The target is the outer-membrane lipoprotein LolB from Neisseriaceae.

Target sequence: MNKLPLLLAAVVLAACTNFNTPLKQSGWQADTGSAEGFSSEGRLAVREGEKGSYANFEWQDFGTVQNISVNTPLGNTVGVLCRDSEGVIAEDSSARQYRADSIEALSQNLLGFTLPMSHLNQWARGRWAPGEAHEILTDGRLRQSGWLIGRQLMADGVSPKILVLENERLNIRLVFDQFQPLDLRTMKIGRCALRSA

Starting binder: DSDSDSDSDSDEDDVDILYLMIVMVLLAARNLADADDEYNKLFDDFWDGDVDEEELRRLMREFLKKHPDFEADWERYVRRFLRKLSEAS

In silico complex, binder last:
């Protein structure tokens, strides 16, 4: 009676892991307007033609308060942006503050074209925006508002890992390193912290 | 005439804060990419999957030793964006 231990050398190669691998979709659903928020950290890469850039972000959605810190690739904060019921407040790396009540036509003024991006919060959560036509493609991507949106999930099967937005002009990729859902019913939603100075 | 009396979208005042970040980074991309071919190559290698984020950070550190004004340029483009944001209100 002999039991020989079998040495199993398993070499696991991620042979197909590259940034351009098509995303596998978990499905899209309508936004029900639930009291959900999140706290996240990640990376943004944006390409327009042959030009592109990369930034790190921390992004929190507390419902009526939304906050983003923008960092260089080395982690230096170059800007903080926050929206609350009083509008937008922002801070640069020298702690100078900026305020805005409205941002209409900002992308047209600065970029020369309009970005219809009022739905990014829903898209990150796997929701299509209400009130506009949408289509789910056979590969699982969402088409809405002139964008093709792909979404890959973290190992938990619910949190976004990668969000890819494409149109004929731009390719935008968000990679989430951390994503924590928040139950807004248990939170006191206040004002942007920047206003407490 | 096509006078659409649109009483639409009392909620269109909601700004997706991610939109503001994307415009900021696009503005930076246009200005930084025009200034430096080495930066464009670093970004392309990352975009194509030839380097991961950890390696990109290491290579960016080496890039910045050769380009000491790069992060000041980032800060300048961010201030330009934030000034335009405040002027739009």
């Amino acid at each position: 009676m002999n039991k020989l231990p079998l040495l199993l050398a398993a070499v696991v190669l991620a042979a197909c892991t590259n940034f351009n691998t098509p995303l596998k979709q978990s499905g899209w659903q309508a936004d029900t307007g639930s009291a959900e928020g999140f706290s996240s950290e990640g990376r943004l890469a944006v390409r327009e033609g042959e030009k592109g850039s990369y930034a790190n972000f921390e992004w929190q959605d507390f419902g009526t308060v939304q906050n983003i810190s923008v960092n260089t690739p080395l982690g230096n904060t170059v800007g903080v942006l926050c929206r609350d019921s009083e509008g937008v407040i922002a801070e640069d790396s020298s702690a100078r503050q900026y305020r805005a009540d409205s941002i209409e036509a900002l992308s047209q003024n600065l970029l020369g074209f309009t970005l219809p991006m009022s739905h990014l919060n829903q898209w990150a959560r796997g929701r299509w925006a209400p009130g506009e036509a949408h289509e789910i493609l056979t590969d699982g991507r969402l088409r809405q508002s002139g964008w093709l949106i792909g979404r890959q999930l973290m190992a938990d099967g619910v949190s976004p890992k990668i969000l890819v937005l494409e149109n004929e002009r731009l390719n935008i990729r968000l990679v989430f390193d951390q994503f924590q859902p928040l139950d807004l019913r248990t939170m006191k939603i206040g004002r942007c912290a920047l206003r407490s100075a | 005439d096509s006078d659409s009396d649109s009483d639409s979208d009392s909620d269109e005042d909601d700004v997706d804060i991610l939109y503001l970040m994307i415009v900021m980074v696009l503005l930076a991309a246009r200005n930084l990419a025009d200034a430096d071919d080495e930066y464009n190559k670093l970004f392309d290698d990352f975009w194509d999957g030839d380097v991961d984020e950890e390696e990109l950070r290491r290579l960016m550190r080496e890039f910045l030793k050769k380009h000491p004004d790069f992060e000041a340029d980032w800060e300048r483009y961010v201030r330009r964006f934030l000034r335009k944001l405040s002027e739009a209100s």

Every structure and binding outcome here is a computed prediction, not a measurement.

Design 1 makes the substitution L20->M in the parent, meaning the best binder so far. Binder L20, in helix 2, rests against target V88 and I103. Which is predicted to bind more tightly, variant or parent?

Result: The parent. Methionine keeps those contacts and reaches target L81, but binder Y19 loses its contact with target S107, including a backbone hydrogen bond. The longer, more flexible chain may disturb its neighbor's fit.

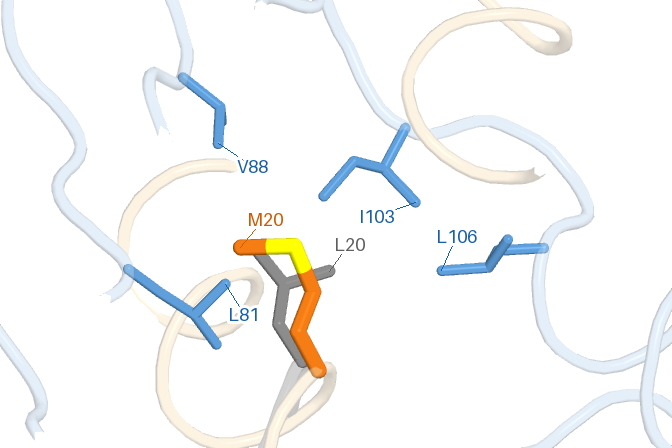
L20->M near target L81, V88, I103 and L106, with the old side chain in gray, the new in orange and target residues in blue. Dashes in these pictures mark polar contacts in a single prediction; some don't hold up in repeat predictions, and the text doesn't count them.

Design 2 is R83->E. Binder R83, in helix 5, lies near the like charge of target R96. Does the prediction belong under stronger binder, weaker binder or no change?

Result: No change, so the parent stays. Glutamate only grazes target R96 and Y98. Reversing the charge should relieve repulsion, but this peripheral pairing probably matters little.

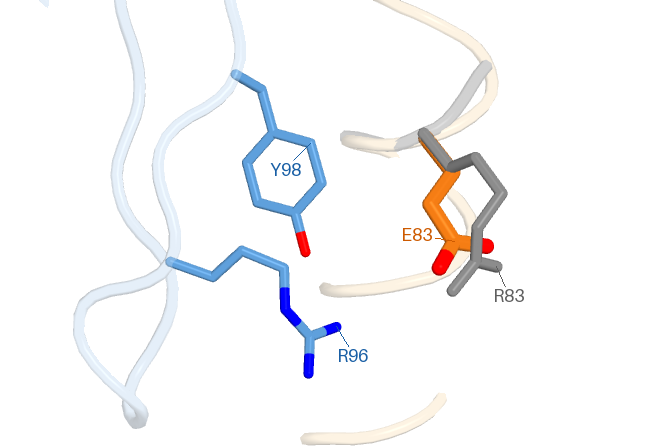
R83->E beside target R96 and Y98.

Design 3 is E75->K, in helix 5, where the glutamate touches target S93. Would the variant be expected to bind less well than the parent?

Result: No, about as well, and the parent is kept. Lysine still meets S93 and adds target V78. Neither residue forms a salt bridge with the target, which may explain why either charge is tolerated.

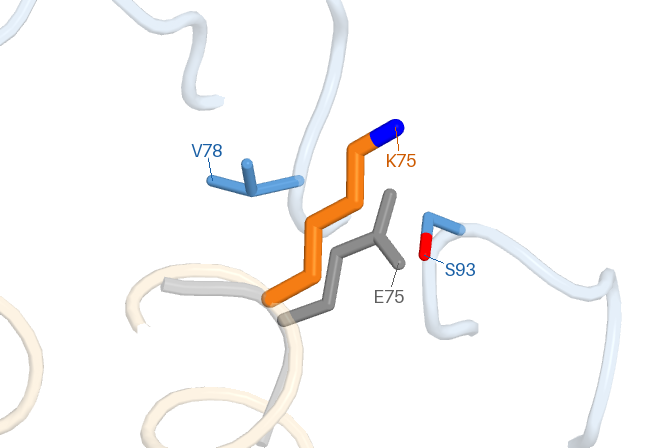
E75->K beside target V78 and S93.

Design 4 is L85->K. Binder L85, in helix 5, sits against target A100 and I103. Which has the tighter predicted binding, variant or parent?

Result: The parent, by a wide margin. Lysine trades target I103 for L106, and binder Y19 lets go of target S107. Placing a charge in this nonpolar patch probably costs more than lysine's carbon chain can repay.

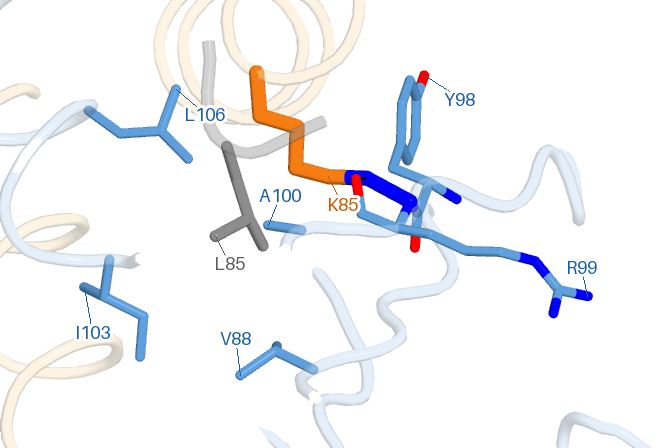
L85->K among target Y98, A100, I103 and L106.

Design 5 is M60->Y. Binder M60, in helix 4, touches P73 in a target loop. Is the prediction stronger, weaker or unchanged binding?

Result: Stronger, and this design becomes the parent. Tyrosine covers both P73 and L74 of the target, while helix 2 gains contacts with target V46, L81 and L111 and loses others. A broad, rigid ring plausibly suits this nonpolar loop better than flexible methionine.

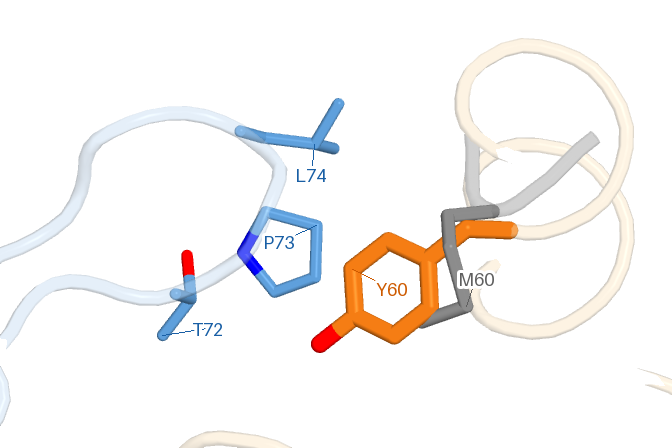
M60->Y against target T72, P73 and L74.

Design 6 is L82->F. Binder L82, in helix 5, lies on target A90, D92 and Y98. Would the variant be predicted to bind less well than the parent?

Result: Yes, less well. Phenylalanine also reaches target G79, L81 and E91, but the binder shifts, and helix 2 loses its contacts with target V46 and L111. The ring may be too large to fit without displacing the rest of the interface.

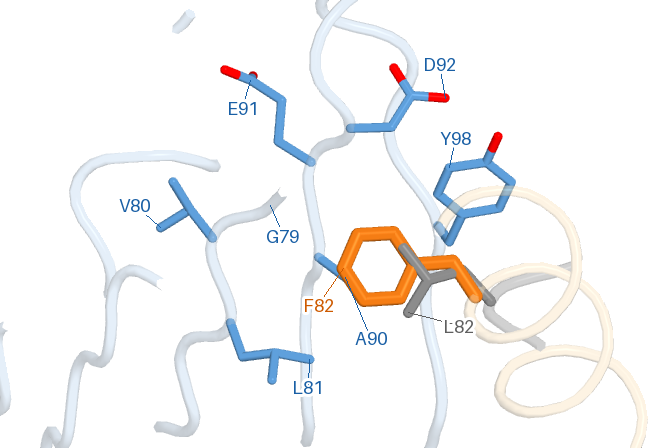
L82->F among target G79, L81, A90, E91, D92 and Y98.

Design 7 is W47->F. Binder W47, in helix 3, spans target A45, R47, N171 and R173. Does the variant or the parent bind more tightly in the prediction?

Result: The parent. Phenylalanine retains only target A45 and R173. Tryptophan's larger ring system probably bridges these strands better and offers more surface to the arginines.

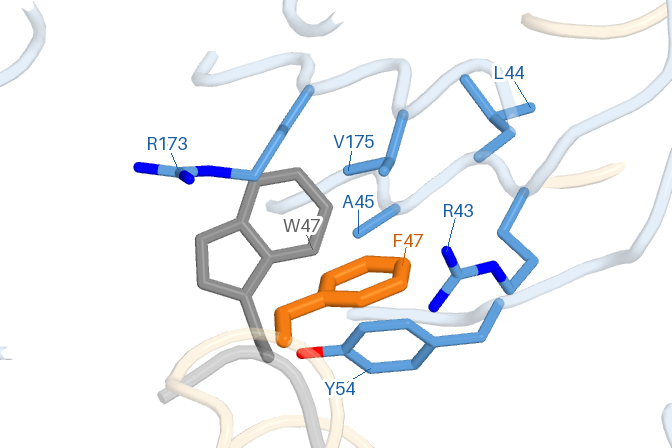
W47->F near target A45, Y54, R173 and V175, with the old binder overlaid on the new pose.

Design 8 is F43->V. Binder F43, also in helix 3, contacts target A45, R47, G52, S53 and Y54. Which bin fits the prediction: stronger binder, weaker binder or no change?

Result: Stronger binder, so this becomes the parent, carrying M60->Y + F43->V. Valine touches only target G52 and S53. However, binder V25 gains a backbone hydrogen bond to target S53, binder Y39 bonds to the backbone of target Y54, and binder L42 meets that same tyrosine. Removing bulk seems to let the neighbors settle against this strand.

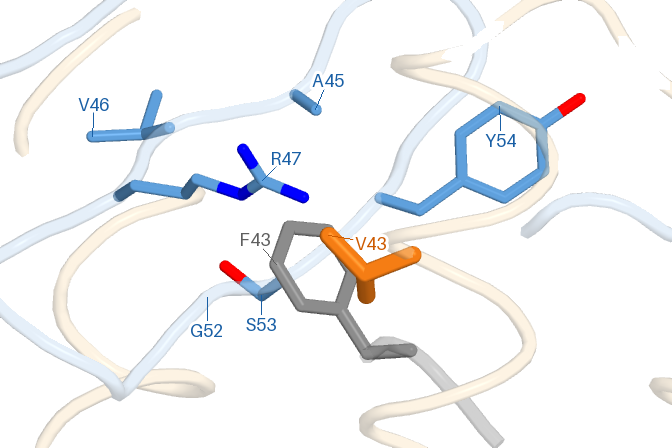
F43->V beside target A45, R47, G52, S53 and Y54.

Design 9 is D14->L. Binder D14, in helix 1, only brushes target R83. Would the variant be expected to bind less well than the parent?

Result: Yes, less well. Leucine makes equally little contact, and the distant salt bridge from binder D34 to target K51 disappears. The local contacts do not explain the outcome, though aspartate may offer some attraction to the arginine.

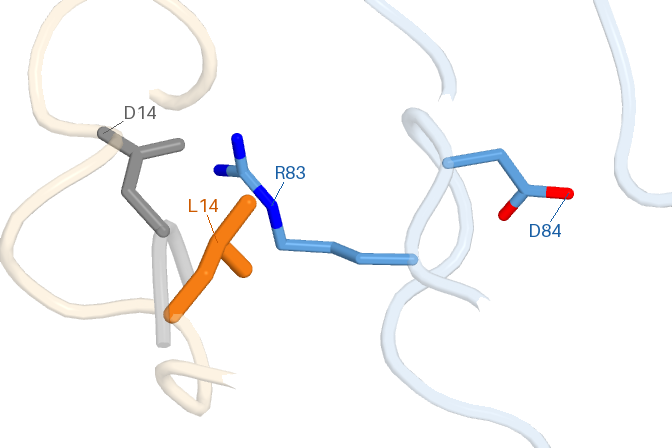
D14->L near target R83 and D84.

Design 10 is L64->F. Binder L64, in helix 4, has only glancing contact with target L74. Which is modelled to bind more tightly, variant or parent?

Result: The parent, by far. Phenylalanine engages target T72, P73 and L74, but helix 2 loses contacts with target V46 and G79 and its backbone hydrogen bond to S53. Another ring alongside binder Y60 may crowd the loop and unseat the binder.

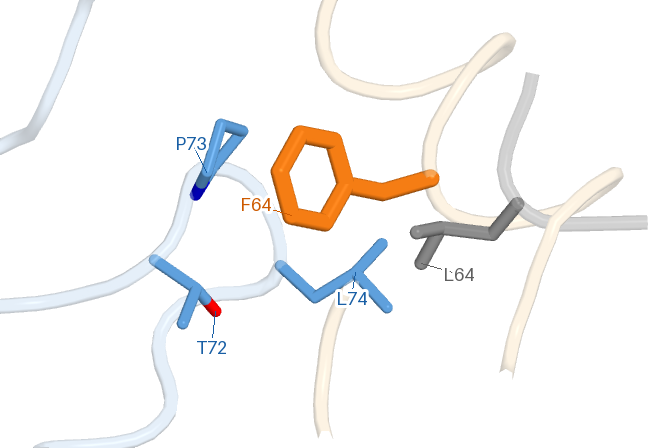
L64->F against target T72, P73 and L74.

Design 11 is I17->M. Binder I17, early in helix 2, nestles among target Q66, I68, L81, C82, R83 and V88. Is the variant a stronger binder, a weaker one or unchanged, as predicted?

Result: Weaker. Methionine keeps most of these partners but loses target V88. An unbranched, flexible chain probably fills the site less snugly than isoleucine.

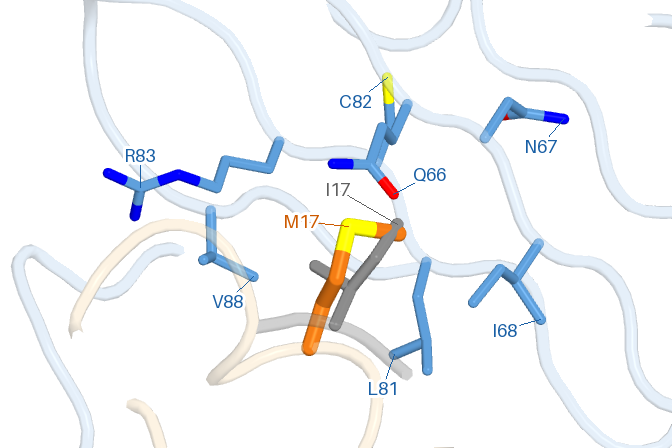
I17->M among target Q66, I68, L81, C82, R83 and V88.

Design 12 is Y60->G, at the helix 4 tyrosine covering target P73 and L74. Would predicted binding fall below the parent's?

Result: Yes, far below. Glycine scarcely reaches target L74, and helix 2 loses contacts too. Together with the methionine comparison, this suggests that covering the loop matters, although glycine may also destabilize the helix.

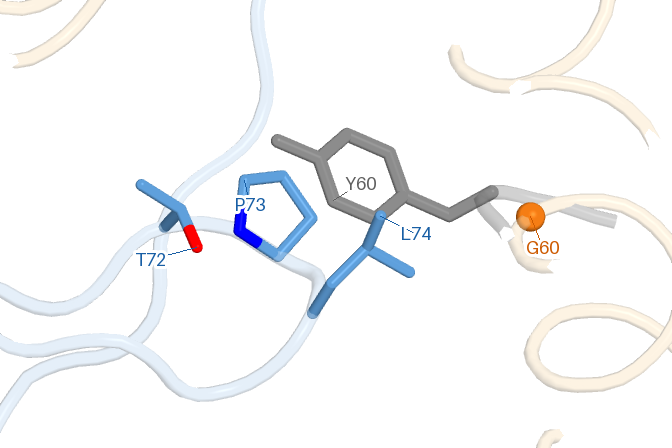
Y60->G beside target T72, P73 and L74.

Design 13 is I17->V, at the helix 2 isoleucine that extends from target Q66 to V88. Which is expected to bind more tightly, variant or parent?

Result: The parent. Valine holds on to target V88 but falls short of Q66. Methionine misses the opposite partner, so the site appears to need both the length and the branching of isoleucine.

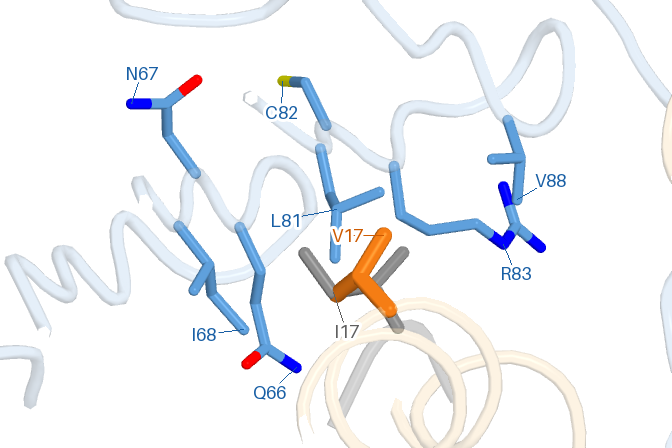
I17->V among target Q66, I68, L81, C82, R83 and V88.

Design 14 is V78->P. Binder V78, midway along helix 5, touches the target's own V78. Should the prediction be filed as stronger, weaker or no change?

Result: Much weaker. Proline makes no lasting contact with the target, and helix 2 loses its hold on target V46, S53 and G79. Lacking a backbone NH, proline probably distorts helix 5, with effects well beyond this position.

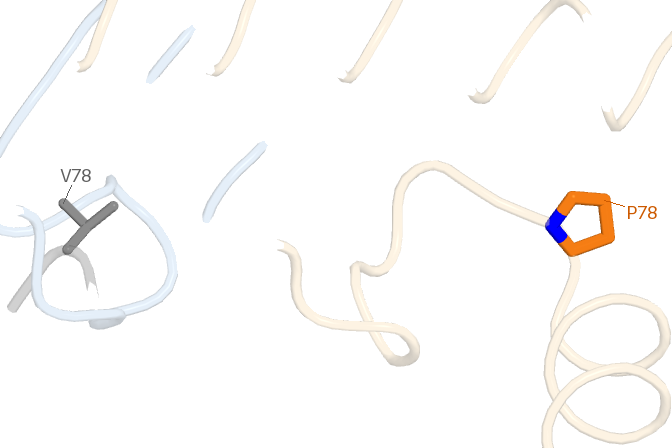
V78->P with the old binder overlaid on the new pose and no target residue near enough to draw.

Design 15 is Y39->L. Binder Y39, in helix 3, leans on target S53 and hydrogen-bonds to the backbone of target Y54. Would the variant be predicted to bind less well than the parent?

Result: Yes, much less well. Leucine still touches S53, but the hydrogen bond is gone, as are several helix 2 contacts. Tyrosine's reach and hydroxyl probably help fix the binder against this strand.

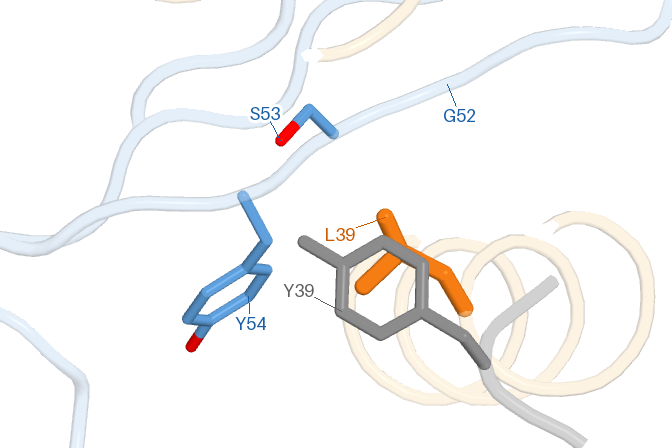
Y39->L beside target G52, S53 and Y54.

Design 16 is L26->H. Binder L26, in helix 2, contacts target V46, E48 and L111. Which binds more tightly in the model, variant or parent?

Result: The parent. Histidine forms hydrogen bonds to target E48 and S53 but leaves L111, and binder V25 loses its backbone bond to S53. The new polar contacts apparently fail to compensate for the lost nonpolar packing.

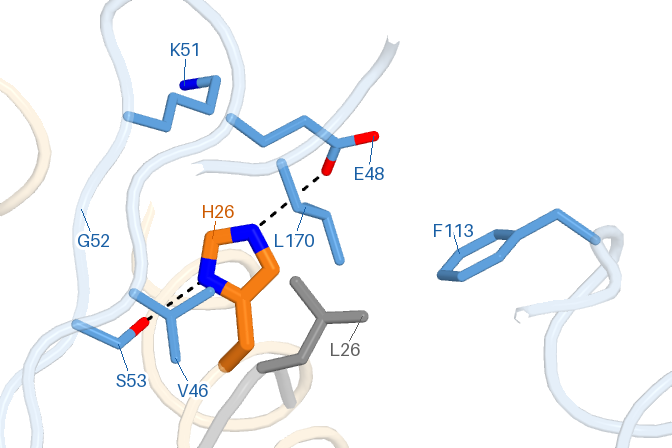
L26->H among target V46, E48, G52 and S53.

Design 17 is S86->A. Binder S86, late in helix 5, touches target Y98 and hydrogen-bonds to the backbone of target R99. Is the prediction stronger binder, weaker binder or no change?

Result: No change, and the parent stays. Alanine keeps the Y98 contact without the hydrogen bond. At the edge of the interface, water can probably replace that bond at little cost.

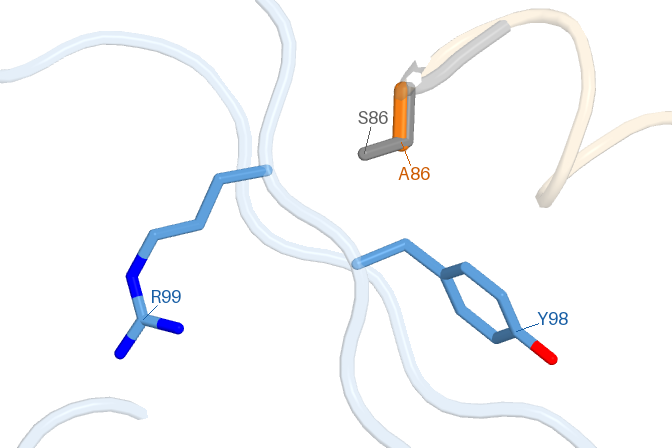
S86->A beside target Y98 and R99.

Design 18 is I22->E. Binder I22, in helix 2, fits against target V46, M117 and I172. Would the variant be expected to bind less well than the parent?

Result: Yes, less well. Glutamate retains only target V46. A carboxylate is costly to strip of water, and these nonpolar residues likely offer it little in return.

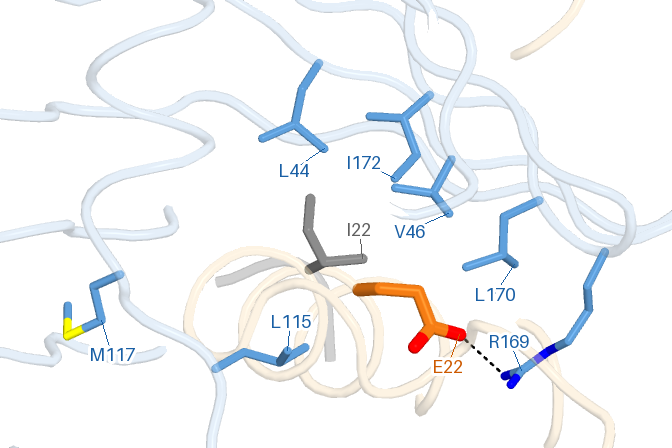
I22->E among target L44, V46, M117 and I172.

The best design overall is design 8, with M60->Y + F43->V. It is predicted to bind far better than the starting binder, and its interface is modelled with confidence.

Final binder: DSDSDSDSDSDEDDVDILYLMIVMVLLAARNLADADDEYNKLVDDFWDGDVDEEELRRLYREFLKKHPDFEADWERYVRRFLRKLSEAS

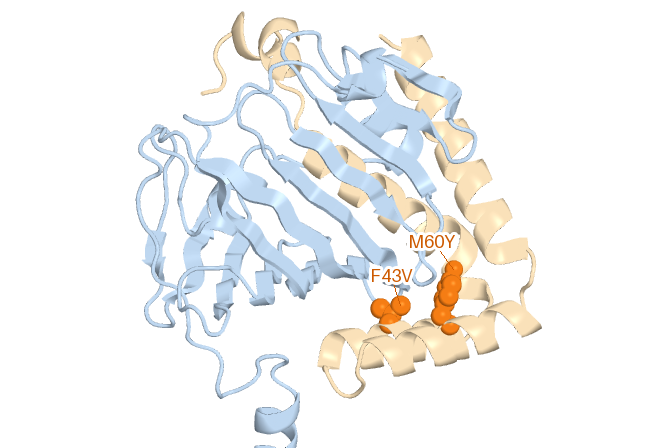
The whole final complex, with the target in pale blue, the binder in pale orange and the side chains that differ from the start as orange spheres.

The predictions favor a binder whose helix 2 presents well-fitted nonpolar side chains to the target's hydrophobic surface: isoleucine at binder positions 17 and 22, and leucine at 20 and 26. Helix 5 contributes V78 and leucines at 82 and 85, the last against target A100 and I103.

Aromatic residues are favored at particular binder positions: Y39 bonding to the backbone of target Y54, W47 across target R47 and R173, and Y60 over the target's P73 and L74 loop. At binder position 43, the smaller valine is preferred to phenylalanine. Binder positions 75 and 83 tolerate either charge and 86 accepts alanine, while D14 is better kept despite its slight contact.

The predictions disfavor charge at binder positions 22 and 85, histidine at 26, phenylalanine at 64 or 82, glycine at 60 and proline within helix 5. Extra contacts at one position appear to help only when the rest of the binder can stay well seated.